# Reading a nanobody interface on an HxlR-type protein

The target is an HxlR-type helix-turn-helix domain-containing protein from Lactobacillales.

Target sequence: MKREGTVMMEQQNQAKLCDKFVATFDILGRKWNGLIIESLLLAGPQRFKDLATRVEACSDRVLVERLKELERANILERKVGLESSRAIYQLTQRGEAMRPVMRSIHEWADEYNH

Starting nanobody: EVQLVESGGGVVQPGGSLRLSCAASGFTVSSALVYWYRQAAGIERELIASISPGGFTLYVDSVKGRFTISRDNSENTMYLQMNSLRAEDTGLYYCAAAPVSKYRVTKLYWGQGTLVTVSS

The two are predicted to dock like this:
């Protein structure tokens, strides 16, 4: 008997999830964030209305909040051109680095979603 | 088949200039997200500049004001003009591209790299 003199009990493995991986899912685990990133990877810099069209079902109010959140997380930037009021959203280097992650998600989805 | 071929690397003194070229085939540069990366010895490859189909550019702070990304759609070629070069700019320079697709994020296609050495 392991732990001789006691009932055999397997000692539980208390492995901790990687903090960096957990932090990644604080971003990707928020509804719409993955789709916003996917849209910007797909077509590059976009206006708010282009994102709203592609991330259909996301209300404009929620989309504004997610874009601010992603900007604070340094995943994307909001740029206002010299042509006055049109804001353009584009991925940062950190956001662009999500490309292989999002492609892997799509490959999994292609195989397993019906 | 998608191919990217860099050229224009070489040895240059500090303060000098180089223009890198990246000839593309198998896709149209005007319809792609286009990037320049560099890799110094012992460091992971880093994105330094990008240009979108709409002409929006992005530069990292260390090259902003010194490097200019551009493209010539008639030659299906993209460029990196590098001015005021410094020793820390030494490395392998890669062009990369993701052709825009309506439904799929495409993978990032890579050139073979061209070496830039900045030394006196």
């Amino acid at each position: 008997m392991k732990r001789e003199g006691t009932v055999m009990m397997e000692q539980q493995n208390q492995a901790k999830l990687c903090d960096k991986f957990v932090a990644t899912f604080d971003i990707l685990g928020r509804k719409w964030n993955g789709l916003i990133i996917e849209s910007l990877l797909l077509a590059g810099p976009q206006r708010f209305k282009d994102l709203a069209t592609r991330v259909e079902a996301c209300s404009d109010r929620v989309l504004v909040e997610r874009l601010k959140e992603l900007e604070r997380a340094n995943i994307l930037e909001r740029k206002v051109g010299l042509e006055s009021s049109r804001a353009i959203y584009q991925l940062t280097q950190r956001g662009e680095a999500m490309r292989p992650v999002m492609r892997s998600i799509h490959e999994w989805a292609d195989e397993y979603n019906h | 088949e998608v191919q990217l071929v860099e050229s224009g690397g070489g040895v240059v003194q500090p303060g000098g200039s180089l223009r890198l070229s990246c000839a593309a085939s198998g896709f149209t540069v005007s319809s792609a997200l286009v990037y320049w990366y560099r890799q110094a010895a012992g460091i992971e490859r880093e994105l330094i500049a990008s240009i979108s189909p709409g002409g929006f550019t992005l530069y990292v702070d260390s090259v902003k004001g010194r490097f200019t990304i551009s493209r010539d759609n008639s030659e299906n070629t993209m460029y990196l003009q590098m001015n005021s070069l410094r020793a820390e700019d030494t490395g392998l320079y890669y062009c990369a591209a993701a052709p825009v697709s309506k439904y799929r994020v495409t993978k990032l296609y890579w050139g073979q790299g061209t070496l830039v050495t900045v030394s006196s």

The site spans target helices bearing Leu41, Leu42, Glu96, Arg99, Arg103, His106 and Asp110, a loop at Gly44 and Pro45, and strands bearing Lys79, Ile88 and Gln90. Numbering is sequential along each chain, with no antibody scheme applied.

All structures and outcomes here are computed, and none has been checked by experiment. Each candidate is built on the current lead, the best design so far.

## 1. p.Leu58Asn

Problem: A candidate should at least equal the starting design. Does p.Leu58Asn clear that bar?

Solution: Yes, and it is predicted to surpass it. In CDR2, Leu58 only grazes target Gln90. Asparagine rests against that residue and hydrogen-bonds to target Glu77, Lys79 and Gln90, so a small amide seems to suit this polar patch. This becomes the current lead.

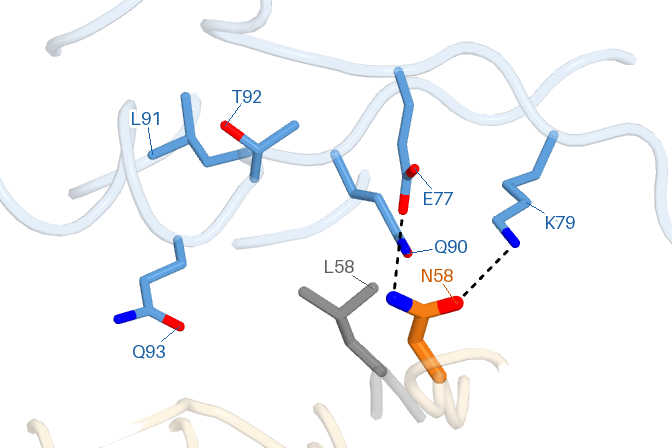
The p.Leu58Asn substitution, with the old side chain gray, the new one orange, and target residues including Glu77, Lys79 and Gln90 blue. Dashes in these pictures mark polar contacts in a single prediction; the discussion ignores those that don't recur across predictions.

## 2. p.Arg104Asn

Problem: Would p.Arg104Asn make binding worse or better?

Solution: Far worse, by prediction. In CDR3, Arg104 hydrogen-bonds to target His106 and forms a salt bridge with Asp110. Short, neutral asparagine cannot keep that bridge, which may explain why the candidate has no reliable placement.

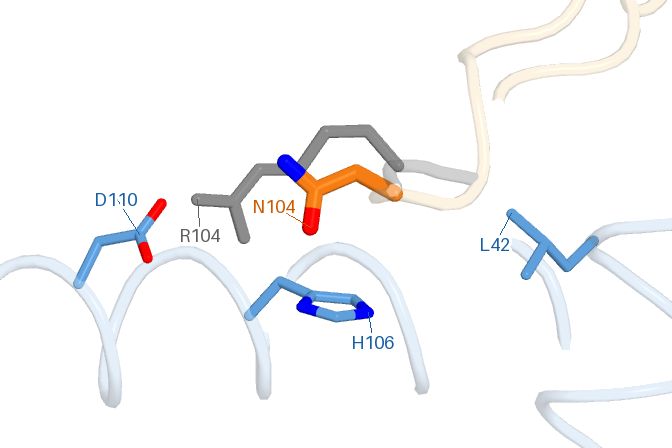
Binder p.Arg104Asn beside target Leu42, His106 and Asp110.

## 3. p.Asn58His

Problem: Does p.Asn58His hurt binding?

Solution: Yes, predicted binding suffers badly, and the pose becomes uncertain. Histidine is polar too, but its larger ring probably cannot reproduce asparagine's hydrogen bonds to target Glu77, Lys79 and Gln90.

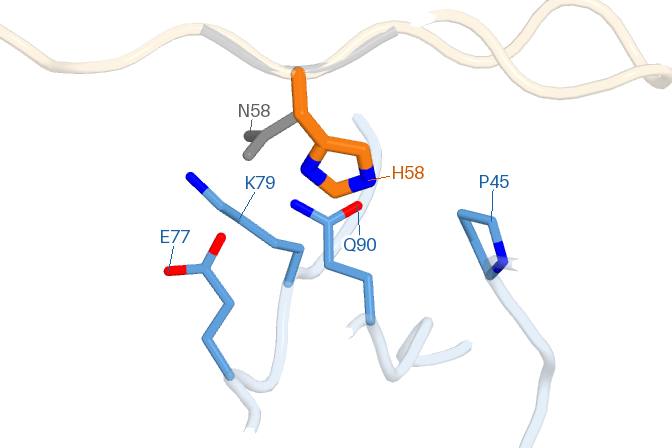
Binder p.Asn58His overlaid on the earlier pose, near target Glu77, Lys79 and Gln90.

## 4. p.Lys107Glu

Problem: Would p.Lys107Glu outcompete the current lead?

Solution: No, it is expected to lose. CDR3's Lys107 lies against target Arg103. Glutamate keeps that contact and adds a salt bridge, while binder Tyr35 and Leu108 gain contacts with target Arg99. These apparent gains do not explain the result.

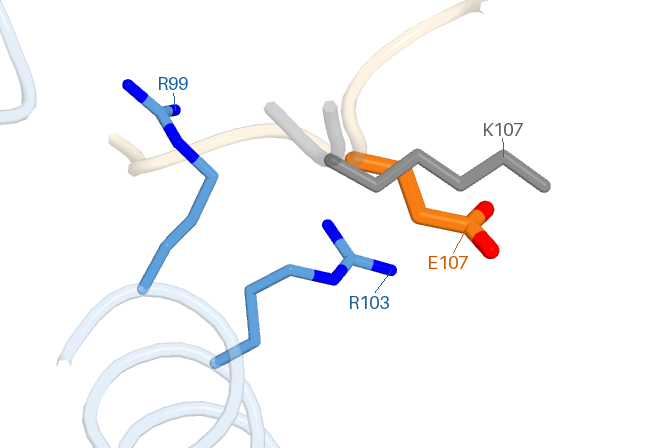
Binder p.Lys107Glu beside target Arg99 and Arg103.

## 5. p.Phe56Ile and p.Ser101Gly

Problem: Is p.Phe56Ile with p.Ser101Gly positive, negative or null for affinity?

Solution: Strongly negative, the prediction says, with no dependable pose. CDR2's Phe56 covers target Pro45, Lys79, Ile88 and Gln90, while CDR3's Ser101 skims target Leu42. Isoleucine removes a broad ring and glycine may loosen its loop, but their effects cannot be separated.

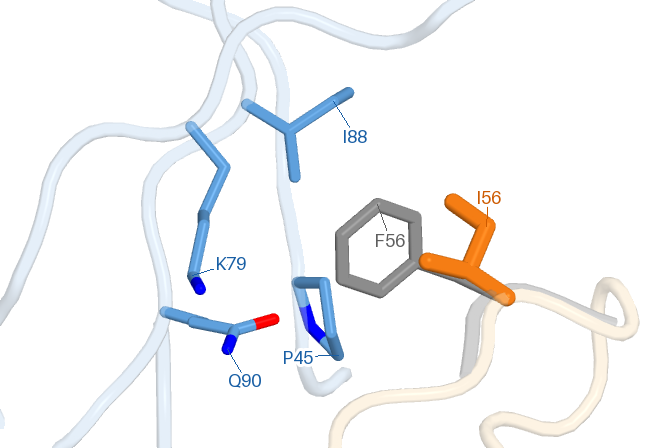
Binder p.Phe56Ile overlaid on the earlier pose, near target Pro45 and Ile88.

## 6. p.Ser101Thr

Problem: Does p.Ser101Thr push affinity up or down?

Solution: Up, as modelled. Both residues only brush target Leu42, so contacts do not explain the gain. Threonine's branched side chain might steady CDR3. The substitution joins p.Leu58Asn in the current lead.

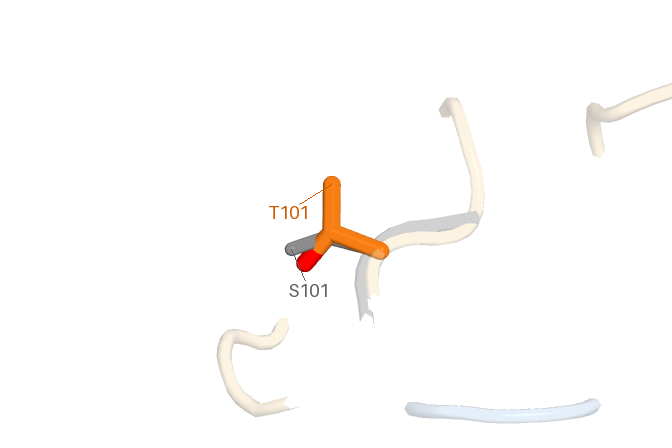
Binder p.Ser101Thr, with no target residue close enough to draw.

## 7. p.Phe56Tyr and p.Val105Tyr

Problem: Does p.Phe56Tyr with p.Val105Tyr at least match the current lead?

Solution: No, it is predicted to fall far short, and its placement is unclear. Binder Phe56 meets target Pro45 and Ile88, while CDR3's Val105 nestles among target Glu38, Leu41, Leu42, Arg99 and Arg103. Tyrosine may overfill valine's pocket, though either substitution could be responsible.

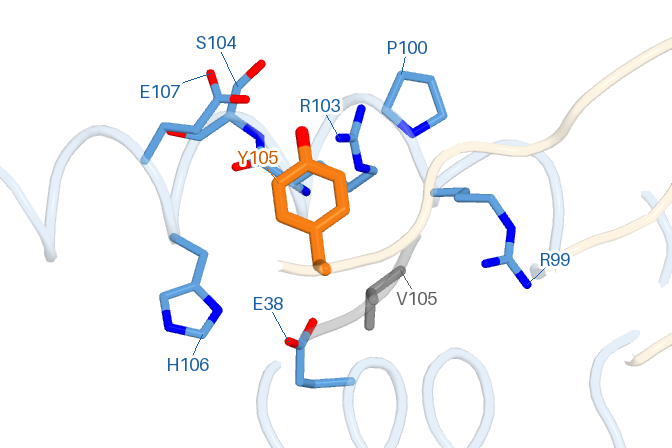
Binder p.Val105Tyr overlaid on the earlier pose, near target Glu38, Arg99 and Arg103.

## 8. p.Lys107Glu

Problem: With binder Thr101 in place, would p.Lys107Glu make binding worse or better?

Solution: Much worse, as computed. Glutamate again adds a salt bridge to target Arg103, and other contacts appear. However, hydrogen bonds disappear between binder Arg104 and target His106, and between binder Arg45 and target Gln93. Those losses may outweigh the gains here, though they cannot explain candidate 4.

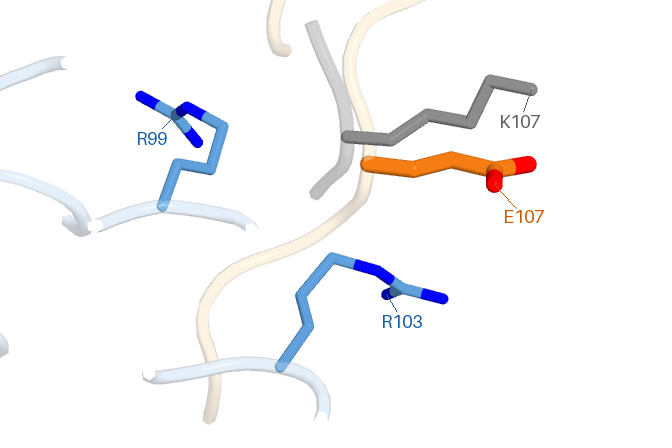
Binder p.Lys107Glu with target Arg99 and Arg103.

## 9. p.Asn58Tyr

Problem: Does p.Asn58Tyr harm binding?

Solution: Yes, predicted binding weakens. Tyrosine still leans on target Gln90 but loses asparagine's hydrogen bonds to Glu77 and Lys79. Its hydroxyl probably sits too far out to replace the amide.

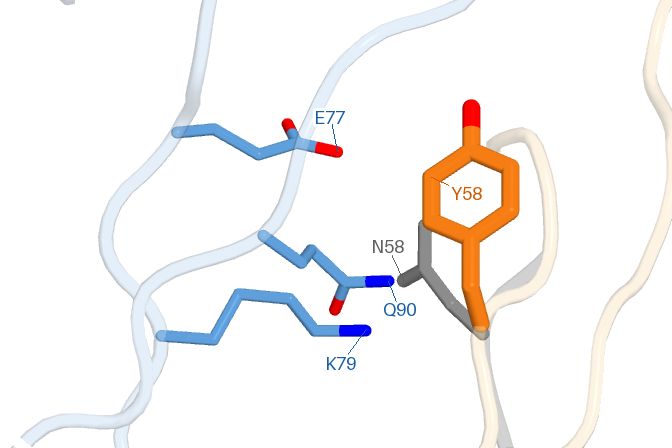
Binder p.Asn58Tyr beside target Glu77, Lys79 and Gln90.

## 10. p.Val105Glu

Problem: Would p.Val105Glu beat the current lead to the target?

Solution: No, it is expected to lose heavily, and no trustworthy pose emerges. Valine gives target Leu41 and Leu42 a nonpolar partner. Burying a charge there is probably costly, even with target Arg99 and Arg103 nearby, and target Glu38 may repel it.

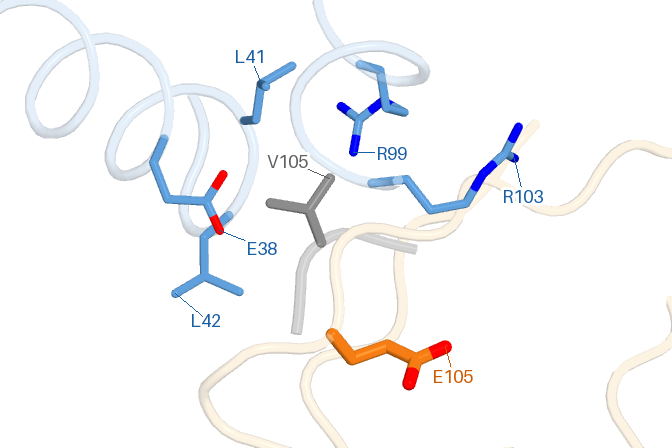
Binder p.Val105Glu among target Glu38, Leu41, Leu42, Arg99 and Arg103.

## 11. p.Leu33Val

Problem: Is p.Leu33Val positive, negative or null for affinity?

Solution: Sharply negative, by prediction, leaving the binding mode unresolved. CDR1's Leu33 sits against target Gly44, where the lack of a side chain exposes the backbone. Valine may be too short to reach it.

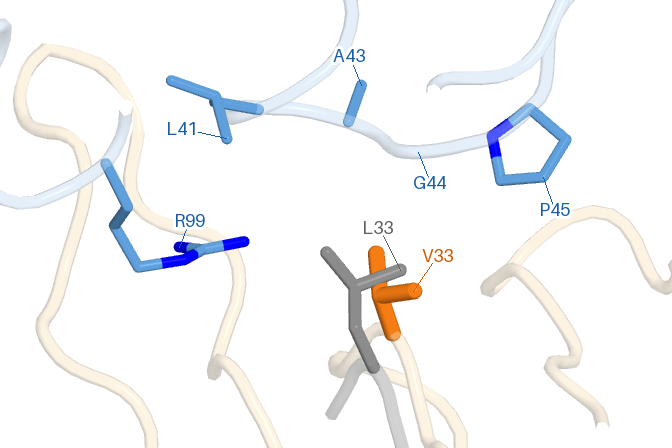
Binder p.Leu33Val near target Ala43, Gly44 and Pro45.

## 12. p.Tyr35Phe and p.Thr57Ile

Problem: Do p.Tyr35Phe and p.Thr57Ile together move affinity up or down?

Solution: Up, in the prediction. CDR1's Phe35 stays against target Glu96 without tyrosine's hydrogen bond, and CDR2's position 57 makes no lasting target contact before or after. Binder Ser50 gains a hydrogen bond to target Gln90, and binder Phe56 now meets target Lys79 and Gln90, although binder Asn58 loses its bond to target Glu77.

CDR2 may be settling more snugly, but neither substitution can take sole credit. Both enter the current lead.

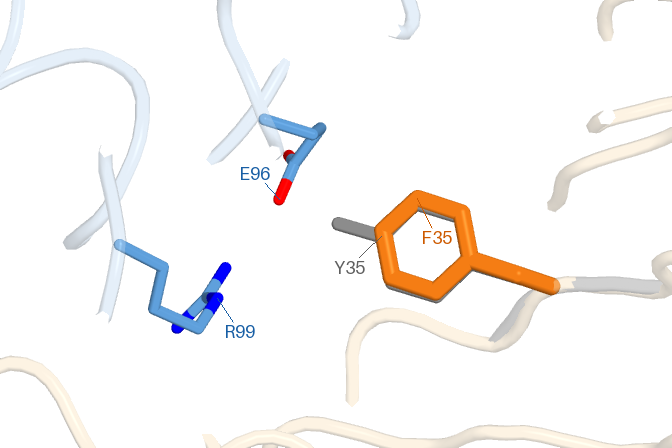
Binder p.Tyr35Phe beside target Glu96 and Arg99.

## 13. p.Thr106Ser

Problem: Is p.Thr106Ser at least as good as the current lead?

Solution: Yes, the two are predicted to be about level. Both residues make a backbone hydrogen bond from CDR3 to target Arg99, so threonine's methyl group seems dispensable. With no clear gain, the current lead keeps Thr106.

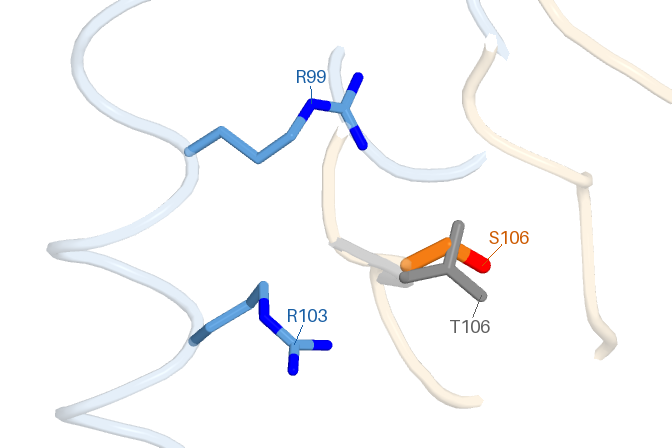
Binder p.Thr106Ser beside target Arg99 and Arg103.

## 14. p.Leu108Phe

Problem: Would p.Leu108Phe make this a worse or a better binder?

Solution: Far worse, as modelled, with no convincing placement. CDR3's Leu108 hardly reaches target Arg99, so contacts offer little explanation. The larger ring might disturb the loop's shape.

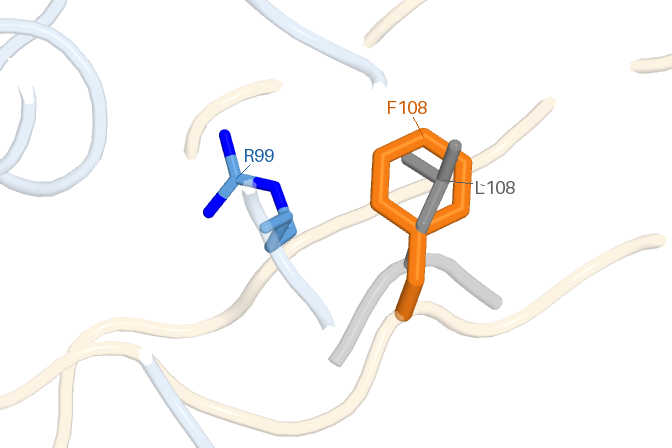
Binder p.Leu108Phe near target Arg99.

## 15. p.Phe56Arg

Problem: Does p.Phe56Arg hurt binding?

Solution: Yes, the predicted damage is large, and the pose is uncertain. Phenylalanine lies across target Pro45, Lys79, Ile88 and Gln90. Flexible, charged arginine probably fits the nonpolar part poorly and may be repelled by the lysine.

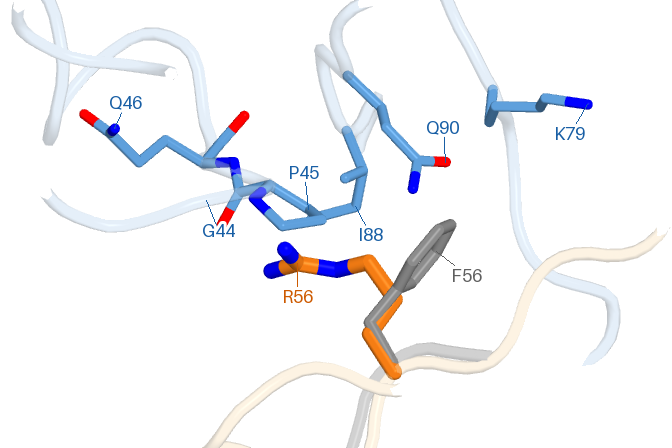
Binder p.Phe56Arg overlaid on the earlier pose, near target Pro45, Lys79, Ile88 and Gln90.

## 16. p.Asn58Phe and p.Val105Ile

Problem: Would p.Asn58Phe with p.Val105Ile outcompete the current lead?

Solution: No, it is expected to lose by a wide margin. Phenylalanine touches target Lys79 and Gln90 but forfeits the hydrogen bond to Lys79. Isoleucine stays in valine's pocket, trading contact with target Arg99 for Met102. The lost hydrogen bond fits the other results at binder position 58, but neither substitution is tested alone.

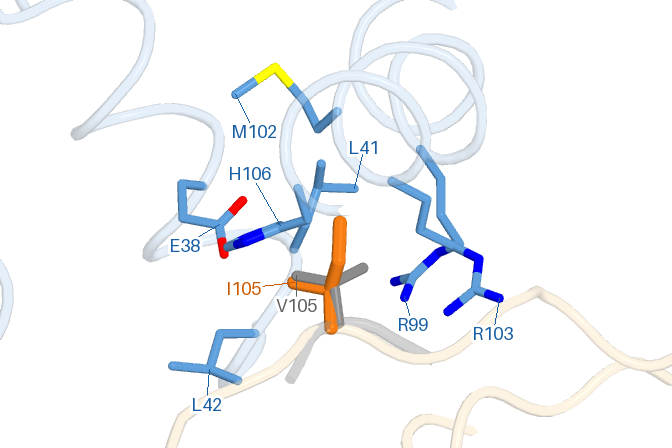
Binder p.Val105Ile among target Leu41, Leu42, Arg99, Met102 and Arg103.

## What this target wants

The best design is candidate 12, carrying p.Tyr35Phe, p.Thr57Ile, p.Leu58Asn and p.Ser101Thr. It ranks far above the start, with a confidently predicted interface.

Final sequence: EVQLVESGGGVVQPGGSLRLSCAASGFTVSSALVFWYRQAAGIERELIASISPGGFINYVDSVKGRFTISRDNSENTMYLQMNSLRAEDTGLYYCAAAPVTKYRVTKLYWGQGTLVTVSS

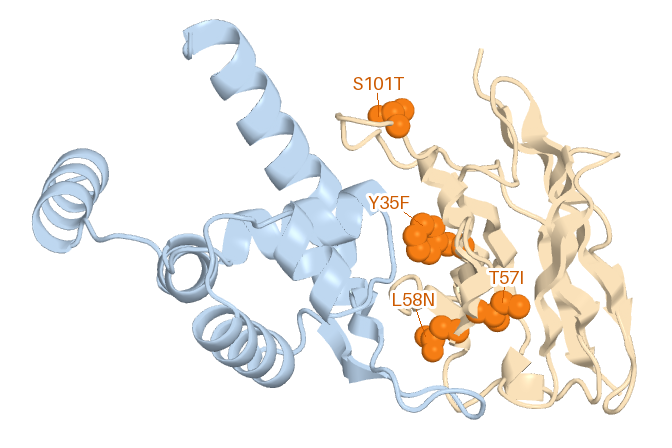
The final complex, with the target pale blue, the binder pale orange, and side chains that differ from the start as orange spheres.

Along the target's helices, the predictions favor a compact, nonpolar valine at binder position 105 and a long, positive arginine at 104 that reaches target His106 and Asp110. Binder position 106 makes a backbone hydrogen bond and accepts threonine or serine.

At the target's loop and strands, they favor leucine at binder position 33, a phenylalanine ring at 56 and a small, hydrogen-bonding asparagine at 58. They also prefer binder Thr101, and Phe35 paired with Ile57, for less obvious reasons.

They disfavor rings at binder position 58, shortening Leu33 or Arg104, arginine at 56, glutamate at 105 and phenylalanine at 108. Glutamate at 107 also fares poorly despite its salt bridge, a reminder that an attractive new contact need not improve the predicted interface as a whole.